Side-chain changes in a nanobody directed at a GspE N-terminal domain

The site on this target poses a problem of mixed chemistry: an exposed strand offers backbone hydrogen bonds, while the neighbouring helices place nonpolar side chains among acidic and amide groups. A binder has to cover the nonpolar surface without leaving the polar groups unpartnered. The target is a type II secretion system protein GspE N-terminal domain-containing protein from Phycisphaerae, and the binder is a nanobody of 126 residues. All structures here are predicted, and every binding outcome is computed from them rather than measured.

Target sequence: MARQLTESDARIALKDHLGEKAMTARLAHGLLIDAETIIQMLDDPSVVRYPVQIRFDSEPLEPGEFAAPLPLGEHPSAGFCLCIHPFFEQQPEAWPLLIAYHIPSINYGEIVSHEDAEHFGSVLLGLDTETYYQALCELADSIPGSAGCG

Starting nanobody: QVQLQESGGGLVQAGGSLTLSCAVSGLTFSLSSMGWFRQAPGKEREFVAAISWSGGSTYYTDSVKGRFTISRDNAKNTVFLQMNSLKPEDTAVYYCAAVISNNSNYLSSEDWYAYWGQGTQVTVSS

In silico complex, binder last:
């Protein structure tokens, strides 16, 4: 009984932690988070633990990915390139949706599930999680030649 | 397509002045920090100056402080480097660079910049 609670408790604790961090960031940076605000958040160490830059490049992306974080060195302190599909370069209104999704994995790595990322992004942007997920799916579907969100 | 195009280089006598310009297209310029780097023959490329996206923070390598001024005009998507009191040691190819980031702690590192121009030659004769 007590041992089963350890892994499940850790997953719940991470998700709750991400929700608290997202709400704190939202309150600190304002309720409407646009392209300028989300990029300013990437420079706030209380929101993003490591340096991050944005690059519009599809070469590192798997088919169907709208964005992916790439480490700039062997240690996370070297920073990350968050590489966004070039289709979105002229759509800054999409940037908060795409960038918020990847903040948790930059901070905590591969232990972050898709559900954790969706929770963080929805709280940060002031959306319910279903609305946020649908918005991300529509963006992924909009990439030319994409098979869509499965 | 992002393009950075430097202009304004040339030959100038020591003590003279030049203004370099870098026109930026295909990038959201108002959300980009900008830098100038230079590479003299046989040397590594080195940091010269940087300016944050808001224009509120500027950074200079020690050898150019007081002689060079970086500025930007967001309406024209252009960054400038005013170079005064030029010395033969300033002779180099000058490169404009850009990064979409508000993090000013790394603006002196060439590895931080994602987009680069082709360079413009500045030659200072003694």
């Amino acid at each position: 009984m007590a041992r089963q609670l350890t892994e499940s408790d850790a997953r719940i604790a991470l998700k709750d932690h991400l929700g608290e961090k997202a709400m704190t960031a939202r309150l600190a940076h304002g309720l409407l988070i646009d392209a300028e605000t989300i990029i300013q958040m990437l420079d706030d160490p209380s929101v993003v633990r490591y340096p991050v830059q944005i690059r519009f490049d599809s070469e590192p992306l798997e088919p169907g990915e709208f964005a992916a974080p790439l480490p700039l060195g062997e240690h996370p302190s070297a920073g990350f390139c968050l590489c966004i599909h070039p289709f979105f370069e002229q759509q800054p209104e999409a940037w908060p949706l795409l960038i918020a999704y990847h903040i948790p994995s930059i901070n905590y790595g591969e232990i972050v599930s898709h559900e954790d990322a969706e929770h963080f992004g929805s709280v940060l942007l002031g959306l319910d999680t279903e609305t946020y997920y649908q918005a991300l799916c529509e963006l992924a579907d909009s990439i030319p030649g994409s098979a869509g969100c499965g | 397509q992002v393009q950075l195009q430097e202009s304004g280089g040339g030959l100038v006598q020591a003590g003279g002045s030049l203004t370099l310009s870098c026109a930026v297209s295909g990038l959201t310029f108002s959300l980009s920090s900008m830098g100038w780097f230079r590479q003299a023959p046989g040397k590594e490329r080195e940091f010269v100056a940087a300016i944050s996206w808001s224009g509120g923070s500027t950074y200079y390598t020690d050898s150019v402080k007081g002689r060079f001024t970086i500025s930007r005009d967001n309406a024209k998507n252009t960054v400038f480097l005013q170079m005064n009191s030029l010395k033969p040691e300033d002779t180099a190819v000058y490169y404009c660079a850009a990064v979409i980031s508000n993090n000013s702690n790394y603006l002196s590192s060439e590895d931080w910049y994602a987009y680069w121009g082709q360079g413009t030659q500045v030659t200072v004769s003694s």

Numbering is sequential along each chain, not by an antibody scheme. Initially, the binder's CDR3 runs along the target strand from Val52 to Phe56, with a backbone hydrogen bond between binder Ile100 and target Ile54. CDR1 and CDR2 meet the target helix bearing Glu36, Ile39 and Gln40. Each step alters the current lead, at first the starting nanobody, and is compared with it.

The first step changes asparagine 102 to tyrosine in CDR3, where the asparagine rests against target Gln40. This binder is predicted to bind far less avidly than the current lead. It has no reliable docked position, and the change is dropped. A large aromatic ring probably suits this spot beside the helix less well than a small amide.

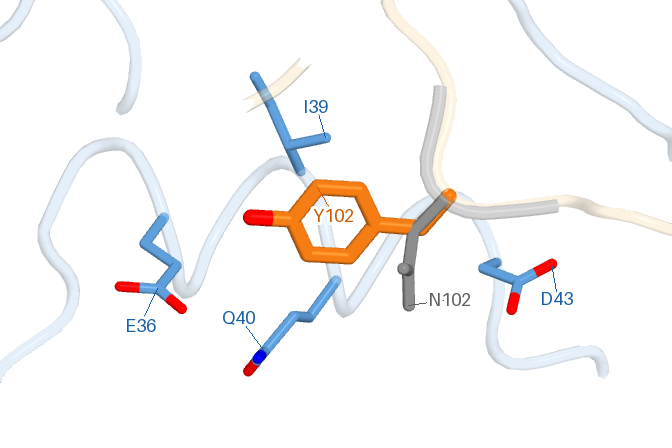
Asparagine 102 to tyrosine near target Glu36, Ile39, Gln40 and Asp43, with the old side chain gray, the new one orange and target residues blue. In every panel, a dashed line is a polar contact in that particular model; the text goes by what most predictions agree on, which may be fewer bonds.

The next step pairs asparagine 102 to phenylalanine with asparagine 103 to tyrosine. Asn102 touches target Gln40, and Asn103 hydrogen-bonds to target Asp43. The prediction is that binding falls steeply. The binder's placement becomes uncertain, plausibly because two rings crowd a polar patch, and neither change is kept.

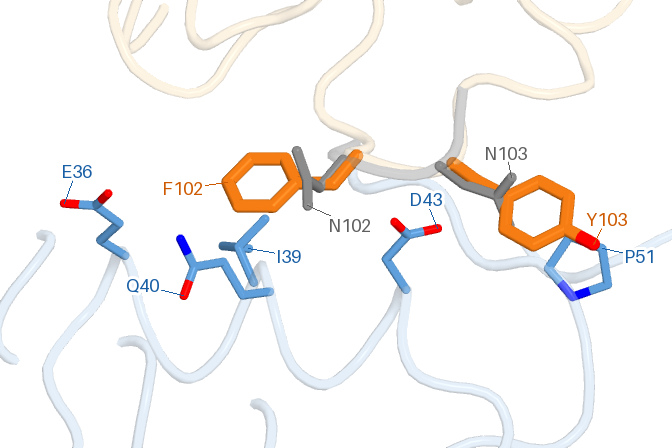
Asparagine 102 to phenylalanine and asparagine 103 to tyrosine, with target Gln40, Asp43 and Pro51.

Asparagine 103 to arginine is then combined with tryptophan 112 to leucine. Besides the Asn103 bond to target Asp43, this involves the CDR3 tryptophan that covers target Pro51, Val52, Gln53 and Leu72. The computed verdict is much worse, with no dependable complex. Arginine could in principle pair with aspartate, but leucine offers far less surface than an indole; either change may be responsible.

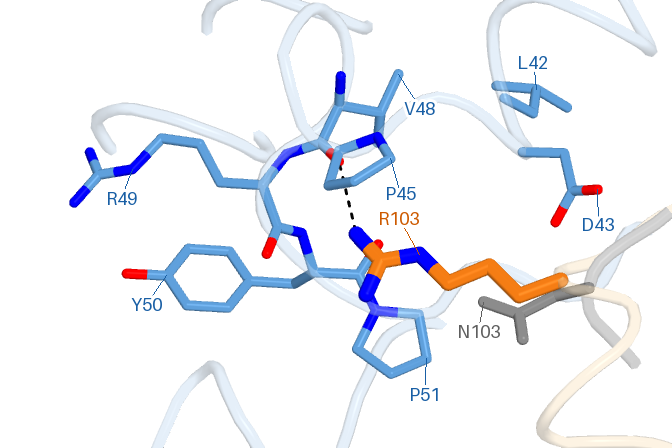
Asparagine 103 to arginine, with target Leu42, Asp43 and Pro51.

Leucine 31 to proline comes with alanine 114 to glycine. Leu31 in CDR1 contacts target Ala35, Glu36, Ile39 and Trp95, while Ala114 in CDR3 meets target Arg55. Introducing the pair is expected to lower binding sharply. No trustworthy arrangement emerges. Both changes trim nonpolar surface and alter backbone flexibility, which may unsettle the loops.

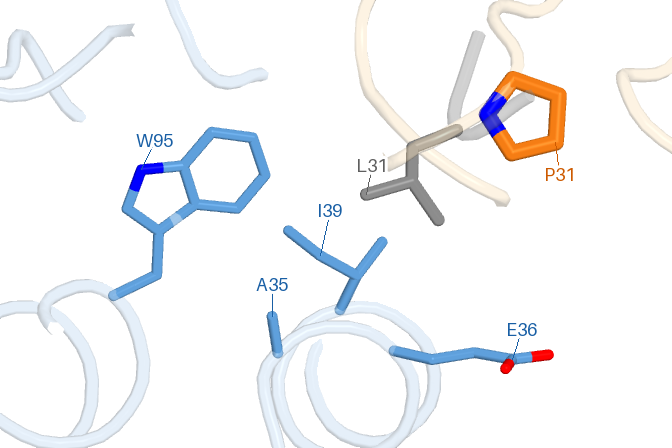
Leucine 31 to proline, with target Ala35, Glu36, Ile39 and Trp95.

Tyrosine 106 to lysine replaces a CDR3 ring that lies against target Pro51. With it, the binder likely ranks above the current lead in predicted binding, and it becomes the new lead. Lys106 still touches Pro51, and binder Asn103 gains contact with that proline and a hydrogen bond to the backbone of target Val52. A slimmer, flexible side chain may let the loop settle closer, and a positive charge may suit this acidic target.

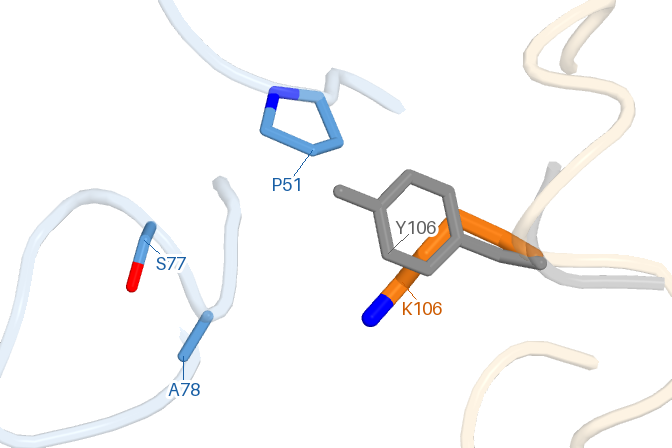
Tyrosine 106 to lysine, with target Pro51, Ser77 and Ala78.

Serine 101 to isoleucine is tried with asparagine 103 to leucine. Both original residues now hydrogen-bond to the backbone of target Val52; Ser101 also touches target Gln53, and Asn103 retains its bond to target Asp43. The variant is predicted to underperform the current lead by a wide margin. Its docking is unresolved, perhaps because hydrocarbon side chains cannot replace those polar interactions.

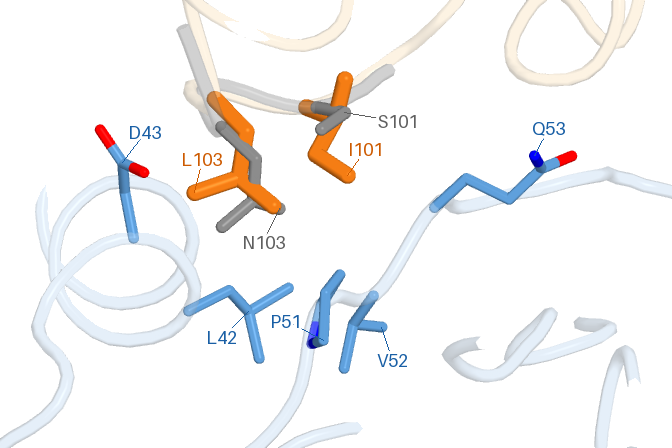
Serine 101 to isoleucine and asparagine 103 to leucine, with target Asp43, Val52 and Gln53.

Tryptophan 53 to tyrosine accompanies isoleucine 100 to glycine. Trp53 in CDR2 covers target Glu36, Ile39 and Gln40, and the Ile100 side chain lies against target Ile54 and Phe56. This binder should, by prediction, bind far less avidly than the current lead. It finds no convincing position, possibly because nonpolar contact shrinks at the helix and strand together.

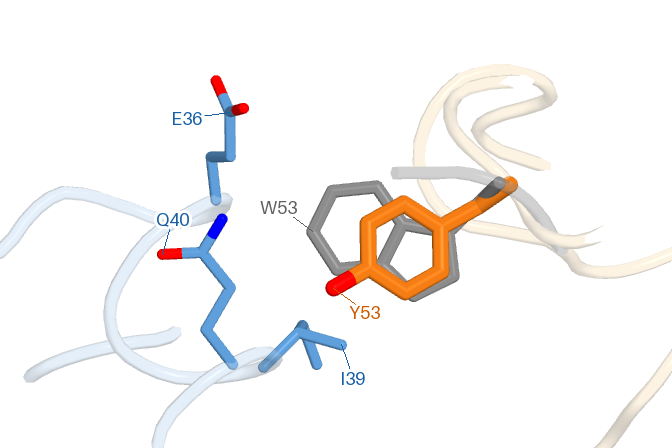
Tryptophan 53 to tyrosine, overlaid on the earlier design's pose, with target Glu36, Ile39 and Gln40.

Isoleucine 100 to leucine and serine 101 to aspartate alter adjacent residues, which face target Ile54 and Phe56, and target Val52 and Gln53, respectively. The call is that predicted binding is sharply down, and no reliable complex forms in the model. Leucine favors strand geometry less than isoleucine does, and aspartate cannot donate serine's side-chain hydrogen bond, so either could disturb the pairing.

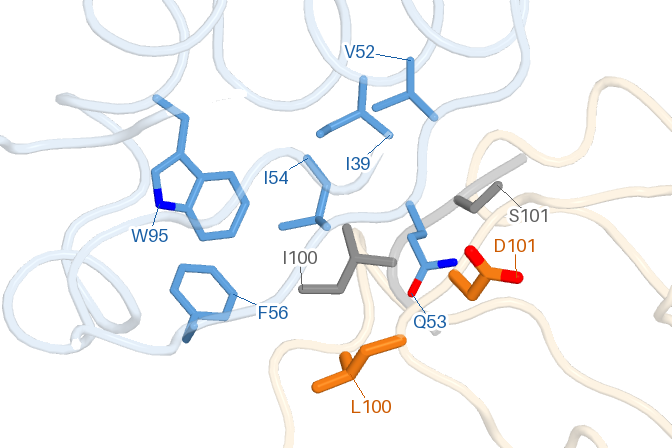
Isoleucine 100 to leucine and serine 101 to aspartate, with target Val52, Gln53, Ile54 and Phe56.

Valine 99 to isoleucine is paired with asparagine 103 to leucine. Val99 in CDR3 touches target Gln53, and Asn103 bonds to target Asp43 and Val52. The computed verdict is worse, so the lead stands. Ile99 keeps the Gln53 contact and binder Leu27 reaches target Phe56, but Leu103 lies against target Asp43 and Pro51 without hydrogen bonds, a likely cost. Since this complex holds together, Ile101 may have contributed to the larger loss seen earlier with Leu103.

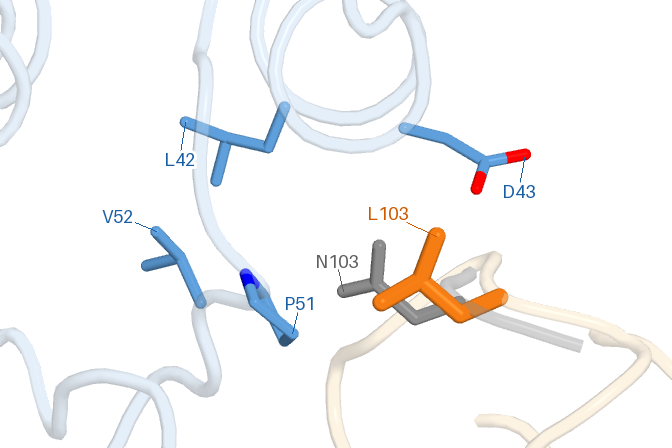
Asparagine 103 to leucine, with target Leu42, Asp43, Pro51 and Val52.

Leucine 31 to valine comes with serine 104 to arginine. In this lead Leu31 contacts target Glu36 and Trp95, while Ser104 in CDR3 only grazes target Asp43. Introducing them is predicted to raise binding, and both are carried forward. Val31 sits against target Ile39 and Trp95, and Arg104 remains marginal to Asp43. Binder Ser54 gains a hydrogen bond to target Gln40, although Asn103 loses its contacts with target Pro51 and Val52. A better nonpolar fit or long-range charge attraction could explain the gain.

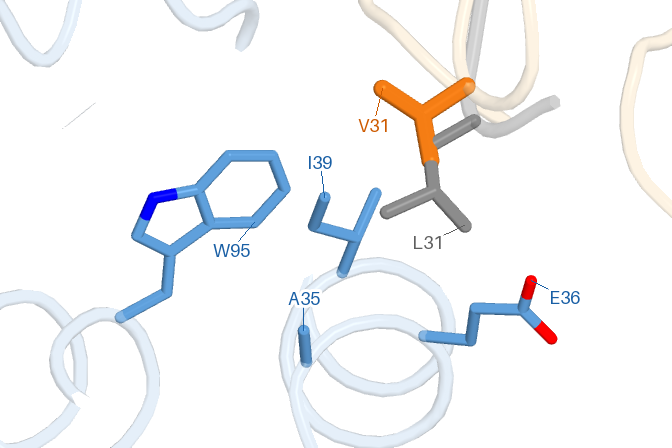
Leucine 31 to valine, with target Ala35, Glu36, Ile39 and Trp95.

Threonine 28 to proline is combined with aspartate 111 to glutamate. Thr28 in CDR1 touches target Trp95, whereas Asp111 in CDR3 has no persistent partner. The modelled binder likely ranks above the current lead, and it takes that place. Pro28 meets both target Phe56 and Trp95, while Glu111 stays out of steady contact. Binder Asn103 trades close packing with target Asp43 for a backbone hydrogen bond, and Trp112 reaches target Gly79. Proline's fit against aromatic rings is a plausible cause, though it is not isolated.

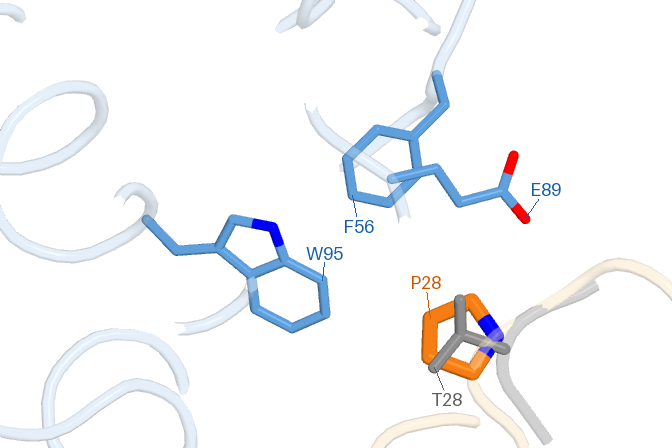
Threonine 28 to proline, with target Phe56, Glu89 and Trp95.

Serine 52 to isoleucine joins lysine 106 to arginine. Ser52 in CDR2 makes no lasting contact, and Lys106 by now both touches target Pro51 and hydrogen-bonds to the backbone of target Ser77. The variant is predicted to outperform the current lead, and both changes stay. Arg106 preserves those interactions, and Ile52 gains no partner. Binder Pro28 adds target Glu89, Asn102 shifts from target Asp43 to Gln40, and the preceding step's shifts at Asn103 and Trp112 reverse. These contacts do not clearly explain the improvement.

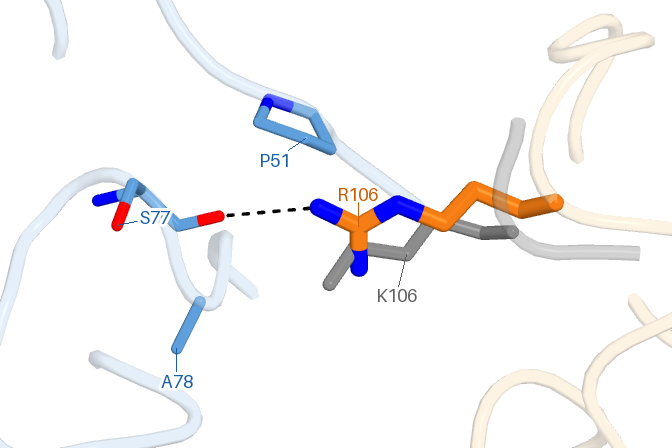
Lysine 106 to arginine, with target Pro51, Ser77 and Ala78.

Glycine 26 to glutamate and leucine 27 to asparagine alter CDR1, where Gly26 brushes target Glu89 and the Leu27 backbone hydrogen-bonds to it. This binder is expected to bind much less avidly than the current lead. Its position is poorly defined; repulsion between the glutamates or a reshaped loop could be the cause.

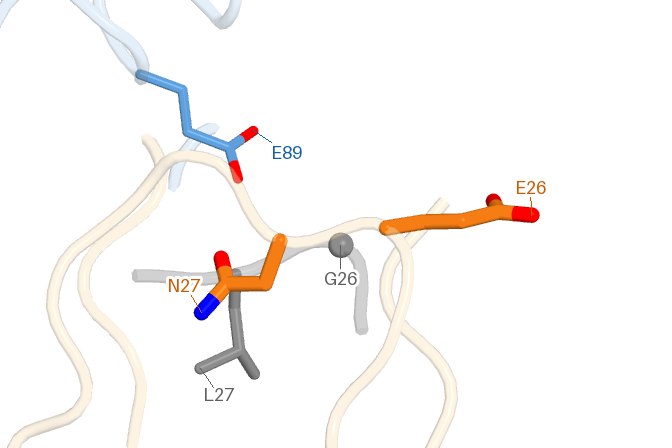
Glycine 26 to glutamate and leucine 27 to asparagine, overlaid on the earlier design's pose, with target Glu89.

Asparagine 102 to tyrosine is now paired with asparagine 103 to aspartate, replacing the partners of target Gln40 and Asp43. Predicted binding is down by a large margin. Tyr102 moves to Asp43, while Asp103 touches target Pro51 and loses the hydrogen bond. Binder Val31, Ile100 and Arg106 gain contacts, but Pro28 leaves target Phe56 and Glu89, and Val31 leaves target Trp95. The ring and a carboxylate near Asp43 probably shift the binder unfavorably.

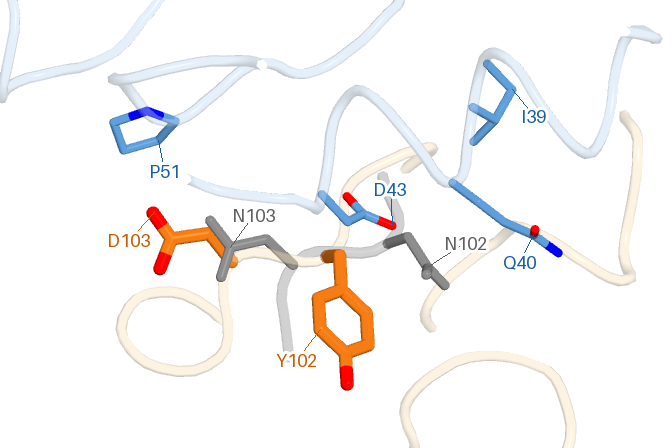
Asparagine 102 to tyrosine and asparagine 103 to aspartate, with target Ile39, Gln40, Asp43 and Pro51.

Tryptophan 53 to tyrosine is tested alone, at the contact with target Glu36, Ile39 and Gln40. The computed verdict is far worse. Tyr53 still touches Ile39 and Gln40 and hydrogen-bonds to the Glu36 backbone, and binder Val31 also reaches Glu36. The new bond apparently cannot make up for the broader indole surface, and this change may also account for much of the earlier loss alongside Gly100.

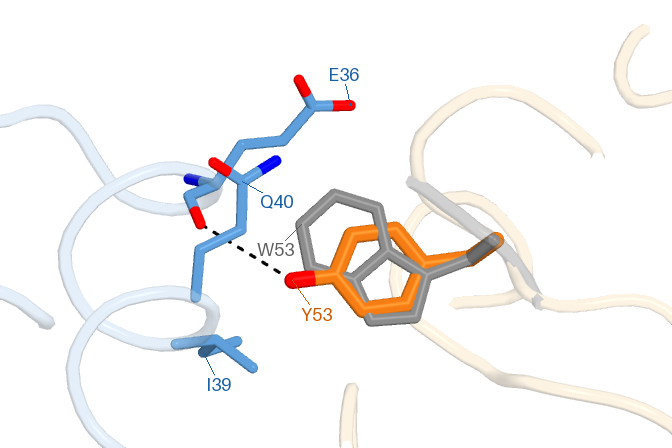
Tryptophan 53 to tyrosine, with target Glu36, Ile39 and Gln40.

Proline 28 to aspartate comes with asparagine 102 to proline. Pro28 contacts target Phe56, Glu89 and Trp95, and Asn102 contacts target Gln40. Introducing both is predicted to lower binding greatly. Asp28 retains only Trp95, and Pro102 shifts to target Ile39, Leu42 and Asp43. Binder Ser101 and Asn103 gain bonds to the target backbone, but Ser54 loses its bond to Gln40 and Asn103 sits less closely against Asp43. An acid near Glu89 and a constrained CDR3 are both plausible penalties.

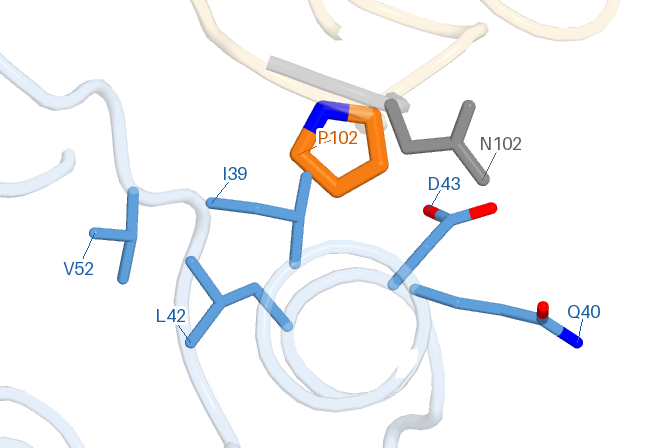
Asparagine 102 to proline, with target Ile39, Gln40, Leu42, Asp43 and Val52.

The best design overall is the lead that acquired Ile52 and Arg106, and it also carries Pro28, Val31, Arg104 and Glu111. It has a confidently modelled interface and is predicted to bind far better than the starting nanobody.

Final nanobody: QVQLQESGGGLVQAGGSLTLSCAVSGLPFSVSSMGWFRQAPGKEREFVAAIIWSGGSTYYTDSVKGRFTISRDNAKNTVFLQMNSLKPEDTAVYYCAAVISNNRNRLSSEEWYAYWGQGTQVTVSS

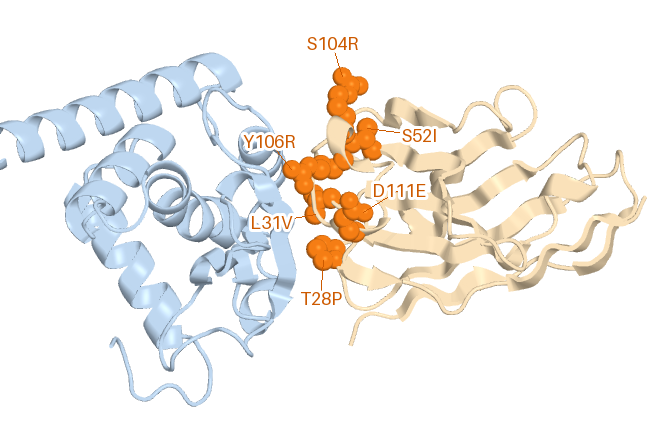
The final complex, with the target pale blue, the binder pale orange and side chains that differ from the start as orange spheres.

For this target, the predictions favor a CDR3 that follows the strand, with binder Ile100 against target Ile54 and Phe56, a small polar Ser101 by target Gln53, and Trp112 over target Pro51 and Leu72, although these positions were changed only in pairs. At the helix they favor binder Trp53 across target Ile39, Ser54 bonded to target Gln40, and asparagines at 102 and 103 facing target Gln40 and Asp43. Compact nonpolar residues at binder positions 28 and 31 appear to suit target Trp95, and a long basic side chain at 106 suits the region of target Pro51 and Ser77. Single changes argue against tyrosine at binder positions 53, 102 and 106. Paired changes suggest also avoiding acids near target Asp43 or Glu89, and nonpolar replacements that remove hydrogen bonds at binder positions 101 and 103.